The binder covered a surface of a Hyphomicrobiales DNA-packaging protein made up of an extended loop near the amino terminus, a second, largely hydrophobic loop, and neighboring helices rich in acidic residues.

Target sequence: MGNVVIATLGPLYDLDEVKLHLRVEGNDDDTLIEAMMDAAEQQVLQYCNISLVPFGKEATFKVAALMAITAMYDNRAGEGEVSLPASSKNLINPYRWLRV

The starting design, a helical minibinder of 80 residues, had the sequence: HKISEKELQKIIYNAMKEAVEEYKKSGRSRKSERWIRFKFRKIIEKNYKVYESIVELVKNDEEAQKRIQKFQLEALEALQ

Backbone model:
């Protein structure tokens, strides 16, 4: 439902660079992190109500998604906030397609 | 500025070939599809004309989207 654009164009980041961002070593969380990668990409697109990252704004959306992954990963035990961080929203607000 | 769907397929195939060659040179042995598709995206996203042609082709045409996705995946399978 939510990943058609990603399947067409591919993901914004690879696993290794996300693990570097999170400062994670080892492979134990790889499957979990990959799920978070997909979820964060969906979050940033859903927040903006768009189907595709605007041309030339891939880095902006990537940073917004990485901050979302950090929030998810830091709260992977089920505590704390799981919504899109304010810092992510601030980066991508200019690209929001609001109703009407 | 519009690239035909057939020309897009040729561009997609060549970009996927480049991404798979990068994978083969990288020495990676696991979870290759995501990495290859990431590299494919990096190749495609650099070219405004190509990127916007894909956007225009698929944004209001679900069948075109399915055809492009199928072609992308078939290229990935053939090239690995």
């Amino acid at each position: 439902m939510g990943n058609v654009v990603i399947a067409t164009l591919g993901p914004l980041y690879d696993l290794d660079e996300v693990k570097l961002h999170l400062r994670v070593e080892g492979n134990d969380d790889d499957t979990l992190i990959e799920a978070m990668m997909d979820a964060a990409e969906q979050q940033v697109l859903q927040y903006c109500n768009i189907s595709l990252v605007p041309f030339g704004k891939e880095a902006t959306f990537k940073v917004a998604a990485l901050m979302a992954i950090t929030a998810m990963y830091d709260n992977r035990a089920g505590e704390g906030e799981v919504s899109l961080p304010a810092s992510s929203k601030n980066l991508i607000n200019p690209y929001r397609w609001l109703r009407v | 500025h519009k690239i035909s769907e057939k020309e897009l397929q040729k561009i997609i195939y060549n970009a996927m070939k480049e991404a798979v060659e990068e994978y083969k040179k990288s020495g990676r042995s696991r979870k290759s599809e995501r990495w290859i598709r990431f590299k494919f995206r990096k190749i495609i996203e650099k070219n405004y004309k190509v990127y916007e042609s894909i956007v225009e082709l698929v944004k209001n045409d679900e069948e075109a989207q399915k055809r492009i996705q199928k072609f992308q995946l078939e290229a990935l399978e053939a090239l690995q």

Nothing was measured experimentally; both the structures and the effects on binding were computational predictions. Each design was made from, and compared with, the best one so far, here called the template.

Replacing binder arginine 41 with leucine was predicted to loosen binding. In the template, this helix 2 arginine lay against target Leu9, Gly10 and Leu12 and hydrogen-bonded to the Gly10 backbone. Leucine still touched Leu9 and Gly10 but lost Leu12 and the hydrogen bond, suggesting that the site favored arginine's reach and polar tip.

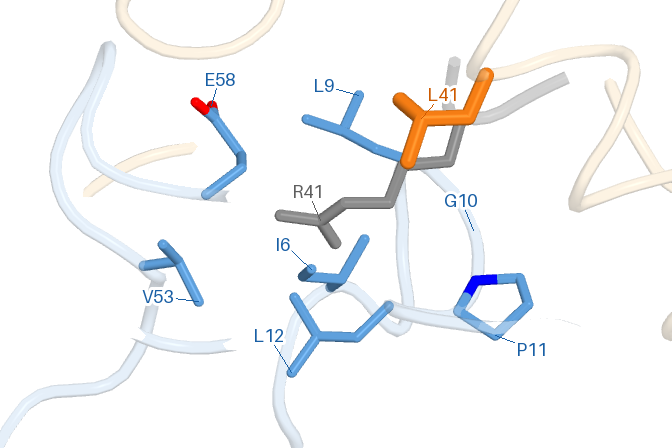
Arginine 41 to leucine near target Leu9, Gly10 and Leu12, with the old side chain gray, the new one orange and target residues blue. Only one of the repeated predictions is pictured each time, with dashes for its possible hydrogen bonds; the text goes by what most predictions agree on, which may be fewer bonds.

The combination of arginine 41 to glutamate, isoleucine 54 to valine and glutamine 72 to asparagine was likely a major setback. The binder could not be placed reliably on the target. Besides the Arg41 contacts, the replacements put at risk the packing of Ile54 (helix 3) against target Leu9 and the hydrogen bond from Gln72 (helix 4) to the target Thr8 backbone.

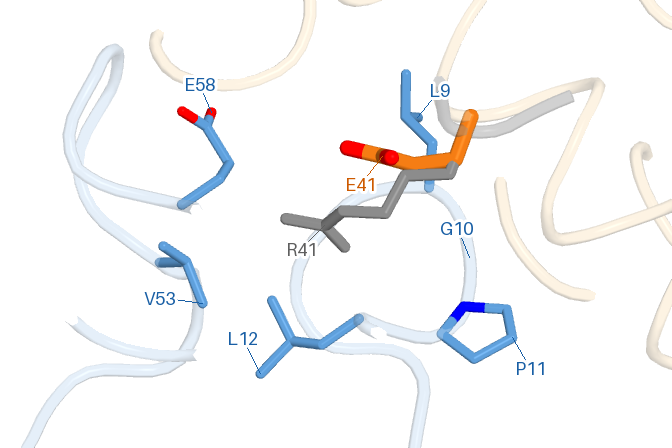
Arginine 41 to glutamate, with target Leu9, Gly10, Leu12 and Glu58.

With tyrosine 13 changed to phenylalanine, the modeled complex appeared about as stable as the template, which was retained. Neither ring made lasting contact with the target from this helix 1 position, so the hydroxyl probably contributed little to recognition.

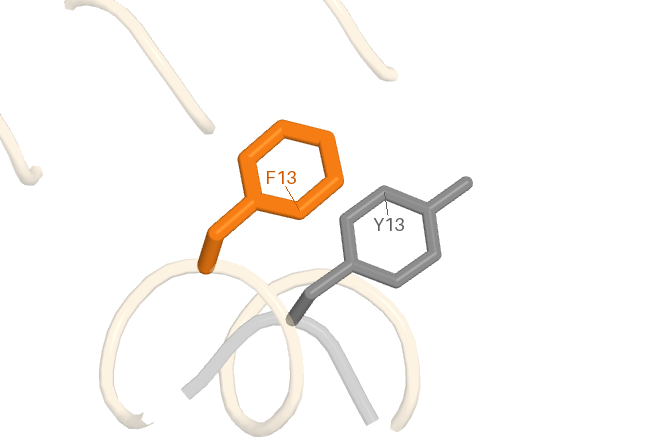
Tyrosine 13 to phenylalanine, with no target residue near enough to draw.

Modeling suggested that arginine 28 to histidine, lysine 31 to methionine and arginine 41 to glutamate together greatly loosened binding. No dependable arrangement of the complex emerged. Binder loop residues Arg28 and Lys31 had formed salt bridges with target Asp16 and Glu34, respectively. All three replacements removed positive charge facing an acidic surface, a plausible shared cause.

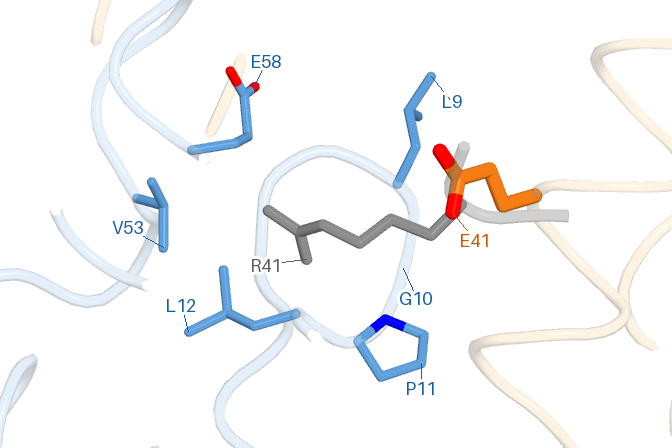
Arginine 41 to glutamate beside target Leu9 through Leu12, Val53 and Glu58.

Arginine 28 to lysine, arginine 37 to isoleucine and arginine 41 to leucine likely amounted to a large step backward, and left the binding geometry unresolved. Binder Arg37 had hydrogen-bonded to the backbone of target Ile6 and Ala7 while lying along Ala7, Gly10 and Pro11. Lysine preserved the charge at 28, but neither aliphatic side chain could supply the hydrogen bonds of the arginine it replaced.

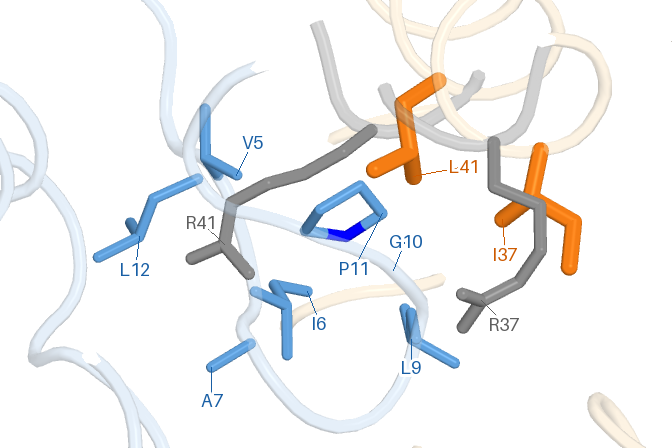
Arginine 37 to isoleucine and arginine 41 to leucine, with target Ile6, Ala7 and Leu9 through Leu12.

Carrying isoleucine 44 to valine, the complex was predicted to be about as stable as the template, and the replacement was not adopted. Isoleucine, in helix 2, had no persistent target contact and valine only grazed target Leu9, consistent with a peripheral position.

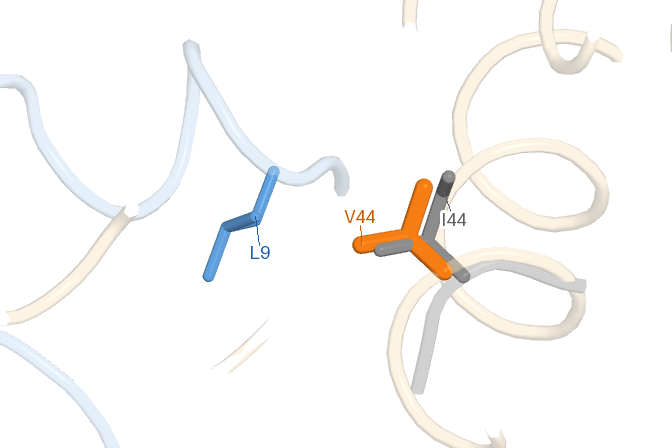
Isoleucine 44 to valine near target Leu9.

The modeled complex suggested that lysine 2 to tyrosine, lysine 39 to glutamine and valine 55 to glutamate tightened binding, and this design became the template. Positions 2 and 39 stayed out of steady contact, while Glu55 in helix 3 rested against target Leu52 as valine had. Elsewhere, binder Arg41 gained a salt bridge to target Glu41, and binder Tyr51 and Gln65 gained packing against target Leu52 and Thr8, respectively, although some packing on target Pro11 and Asp14 was lost. The benefit may have been indirect and could not be assigned to one replacement.

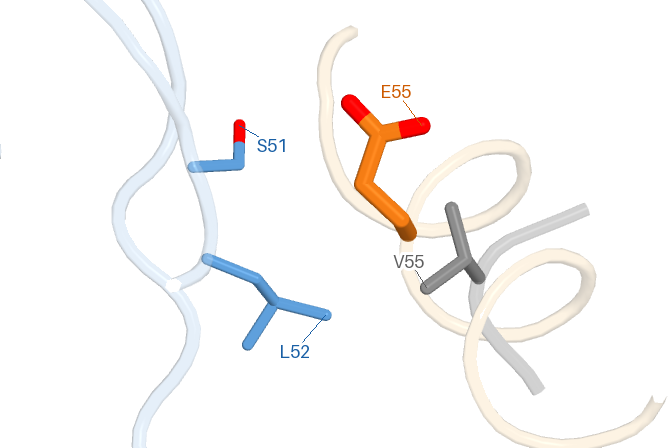
Valine 55 to glutamate beside target Ser51 and Leu52.

A design with arginine 34 to tyrosine, lysine 46 to tyrosine and valine 58 to tyrosine was likely much worse. Arg34 in helix 2 had formed salt bridges with target Glu34 and Asp38. Tyrosine hydrogen-bonded to Asp38 and added packing on target Met37, but offered no charge. Binder Tyr58 settled against target Leu52, and position 46 remained out of contact. The added packing apparently did not make up for the lost ion pairs.

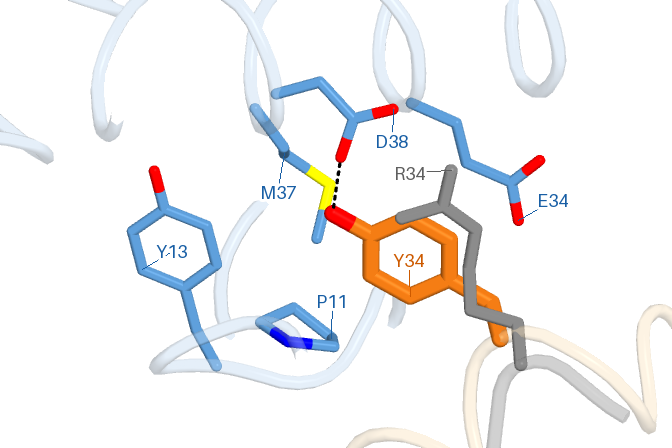
Arginine 34 to tyrosine among target Pro11, Glu34, Met37 and Asp38.

With arginine 34 to glutamine, arginine 41 to glutamate and glutamine 65 to lysine, the computed complex appeared far less stable than the template and had no trustworthy geometry. Neither new residue at 34 or 41 could reproduce the salt bridges to target Glu34, Asp38 and Glu41. Binder Gln65 had also hydrogen-bonded to target Thr8, so several losses may have combined.

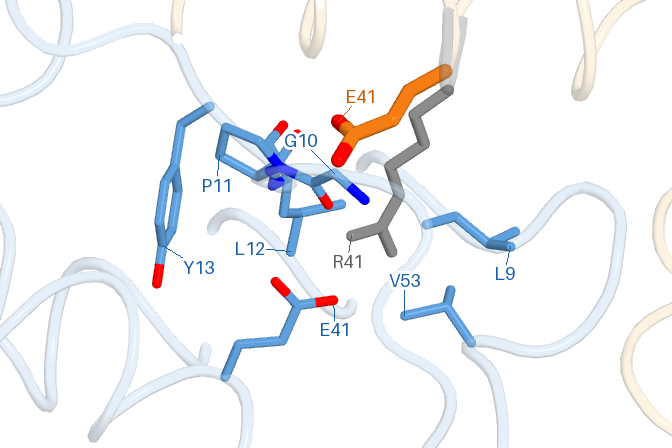
Arginine 41 to glutamate, overlaid on the earlier design's pose, with target Leu9, Gly10, Leu12 and Glu41.

Phenylalanine 40 to tyrosine, arginine 41 to leucine and lysine 59 to histidine were together predicted to weaken binding sharply. Tyr40 only brushed target Leu9, against which phenylalanine had packed. Leu41 kept Leu9 but gave up arginine's contacts with target Gly10, Leu12 and Glu41. New packing between binder His59 and target Trp97 seemed insufficient compensation.

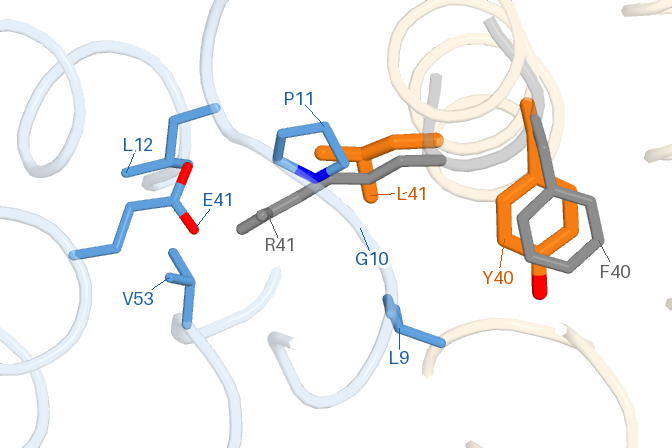
Arginine 41 to leucine and phenylalanine 40 to tyrosine, with target Leu9, Gly10, Leu12 and Glu41.

Glutamate 45 to arginine was likely a setback. The helix 2 glutamate had lain against target Glu58 despite their like charges. Arginine kept the packing and removed the apparent repulsion, though it formed no salt bridge. The contacts did not explain the result.

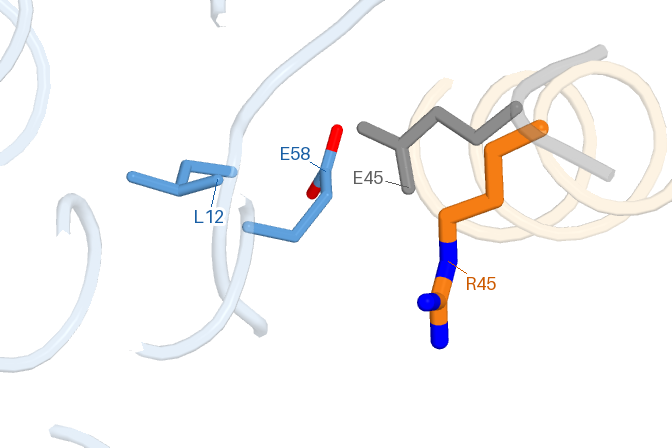
Glutamate 45 to arginine near target Leu12 and Glu58.

Carrying tyrosine 48 to glutamate, the modeled complex appeared roughly as stable as the template, which stayed in place. Both side chains packed from helix 3 against target Phe55, suggesting that this contact did not require an aromatic ring.

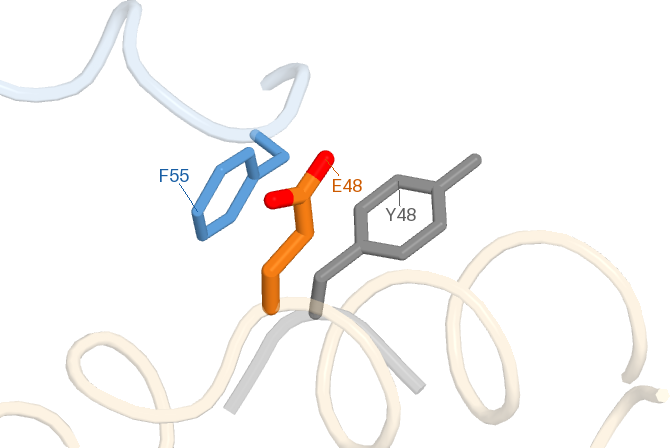
Tyrosine 48 to glutamate beside target Phe55.

The model indicated that phenylalanine 38 to glutamate greatly loosened binding. The helix 2 ring had spanned target Pro11, Leu12, Tyr13 and Asp14. Glutamate hydrogen-bonded to the Asp14 backbone but packed only against Tyr13, and brought its charge close to target Asp14 and Glu17. Binder Arg41 also lost its hydrogen bond to target Gly10. Reduced packing and charge repulsion probably both contributed.

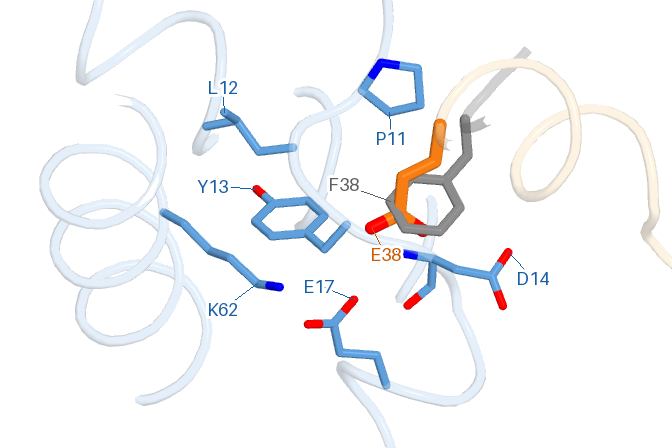
Phenylalanine 38 to glutamate, with target Pro11 through Asp14 and Glu17.

Tyrosine 48 to glutamate, glutamate 55 to alanine and glutamine 69 to leucine were likely an improvement, and all three entered the template. Glu48 still met target Phe55, Ala55 made only light contact with target Leu52, and Leu69 in helix 4 skimmed target Ala7 and Thr8. Binder Gln65 traded packing on Thr8 for a hydrogen bond to target Ser51, and Gln72 shifted its hydrogen bond from the backbone of target Leu9 to that of Thr8. Since Glu48 alone had been neutral, the gain presumably involved the other replacements or the combination.

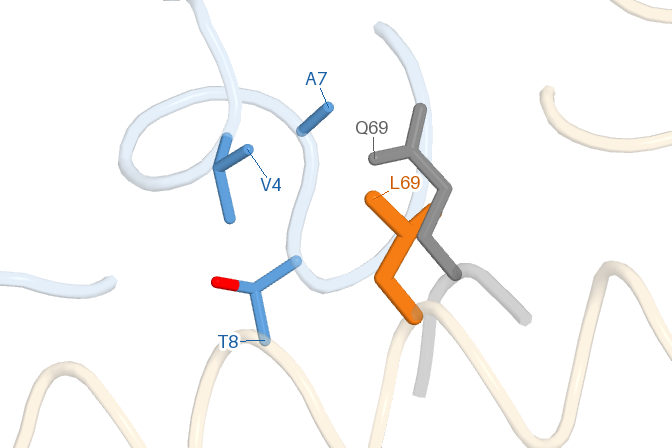
Glutamine 69 to leucine near target Val4, Ala7 and Thr8.

With glutamine 65 changed to proline, the predicted complex appeared more stable than the template, and the replacement was carried forward. The hydrogen bond to target Ser51 gave way to packing against Ile6 and Ser51, while binder Arg37 moved a backbone hydrogen bond from target Ala7 to Leu9. Proline's compact, nonpolar ring may have suited this spot, where helix 4 met both target loops.

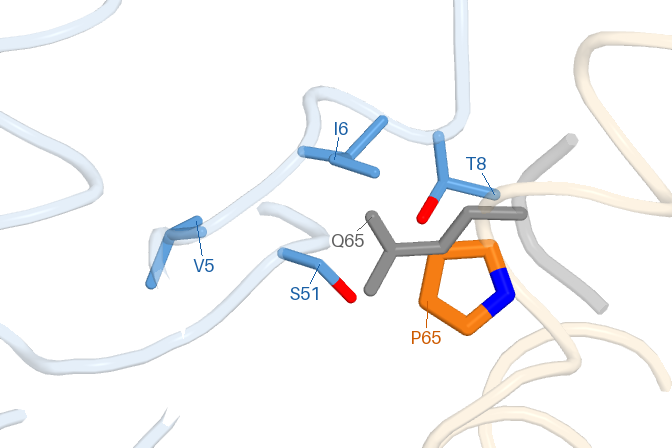
Glutamine 65 to proline, with target Ile6, Thr8 and Ser51.

On this template, isoleucine 44 to valine was predicted to leave binding essentially unchanged, and isoleucine was kept. Either side chain made only glancing contact with target Leu9, so the small difference in bulk probably mattered little.

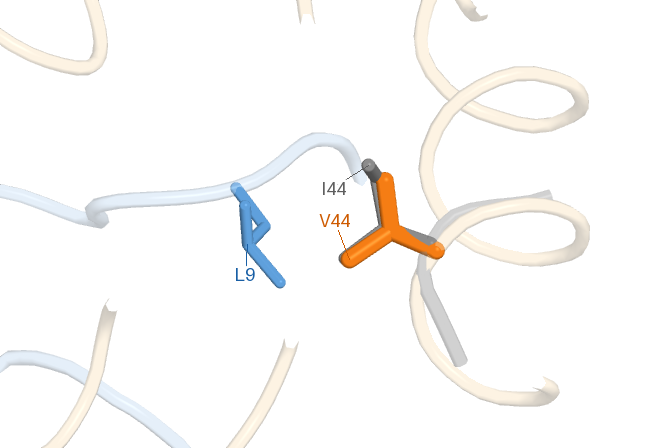
Isoleucine 44 to valine alongside target Leu9.

The best design overall carried lysine 2 to tyrosine, lysine 39 to glutamine, tyrosine 48 to glutamate, valine 55 to alanine, glutamine 65 to proline and glutamine 69 to leucine. It was predicted to be far better than the start, with a confidently modeled interface.

Its sequence was: HYISEKELQKIIYNAMKEAVEEYKKSGRSRKSERWIRFQFRKIIEKNEKVYESIAELVKNDEEAPKRILKFQLEALEALQ

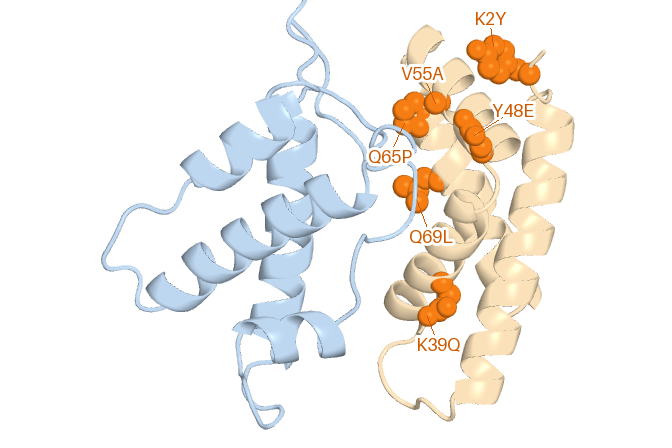
The whole final complex, with the target pale blue, the binder pale orange and side chains that differ from the start as orange spheres.

The predictions favored a binder that laid helix 2 along the target's amino-terminal loop and presented positive charge to the nearby acids. Single replacements gave the clearest support to binder Arg41, which combined packing with a hydrogen bond to the target backbone, and Phe38, whose broad ring covered target Pro11 through Asp14. Binder Arg28 and Arg34 supplied salt bridges, Arg37 and Gln72 backbone hydrogen bonds, and Phe40 packing on target Leu9, although these were changed only in combinations. Binder Tyr51, never replaced, bridged both target loops, as did the favored proline at 65.

The models tolerated conservative changes at binder positions 13 and 44, and glutamate at 48. They disfavored glutamate at 38, leucine at 41, arginine at 45, and every combination that removed Arg34, Arg37 or Arg41, even where new packing appeared elsewhere.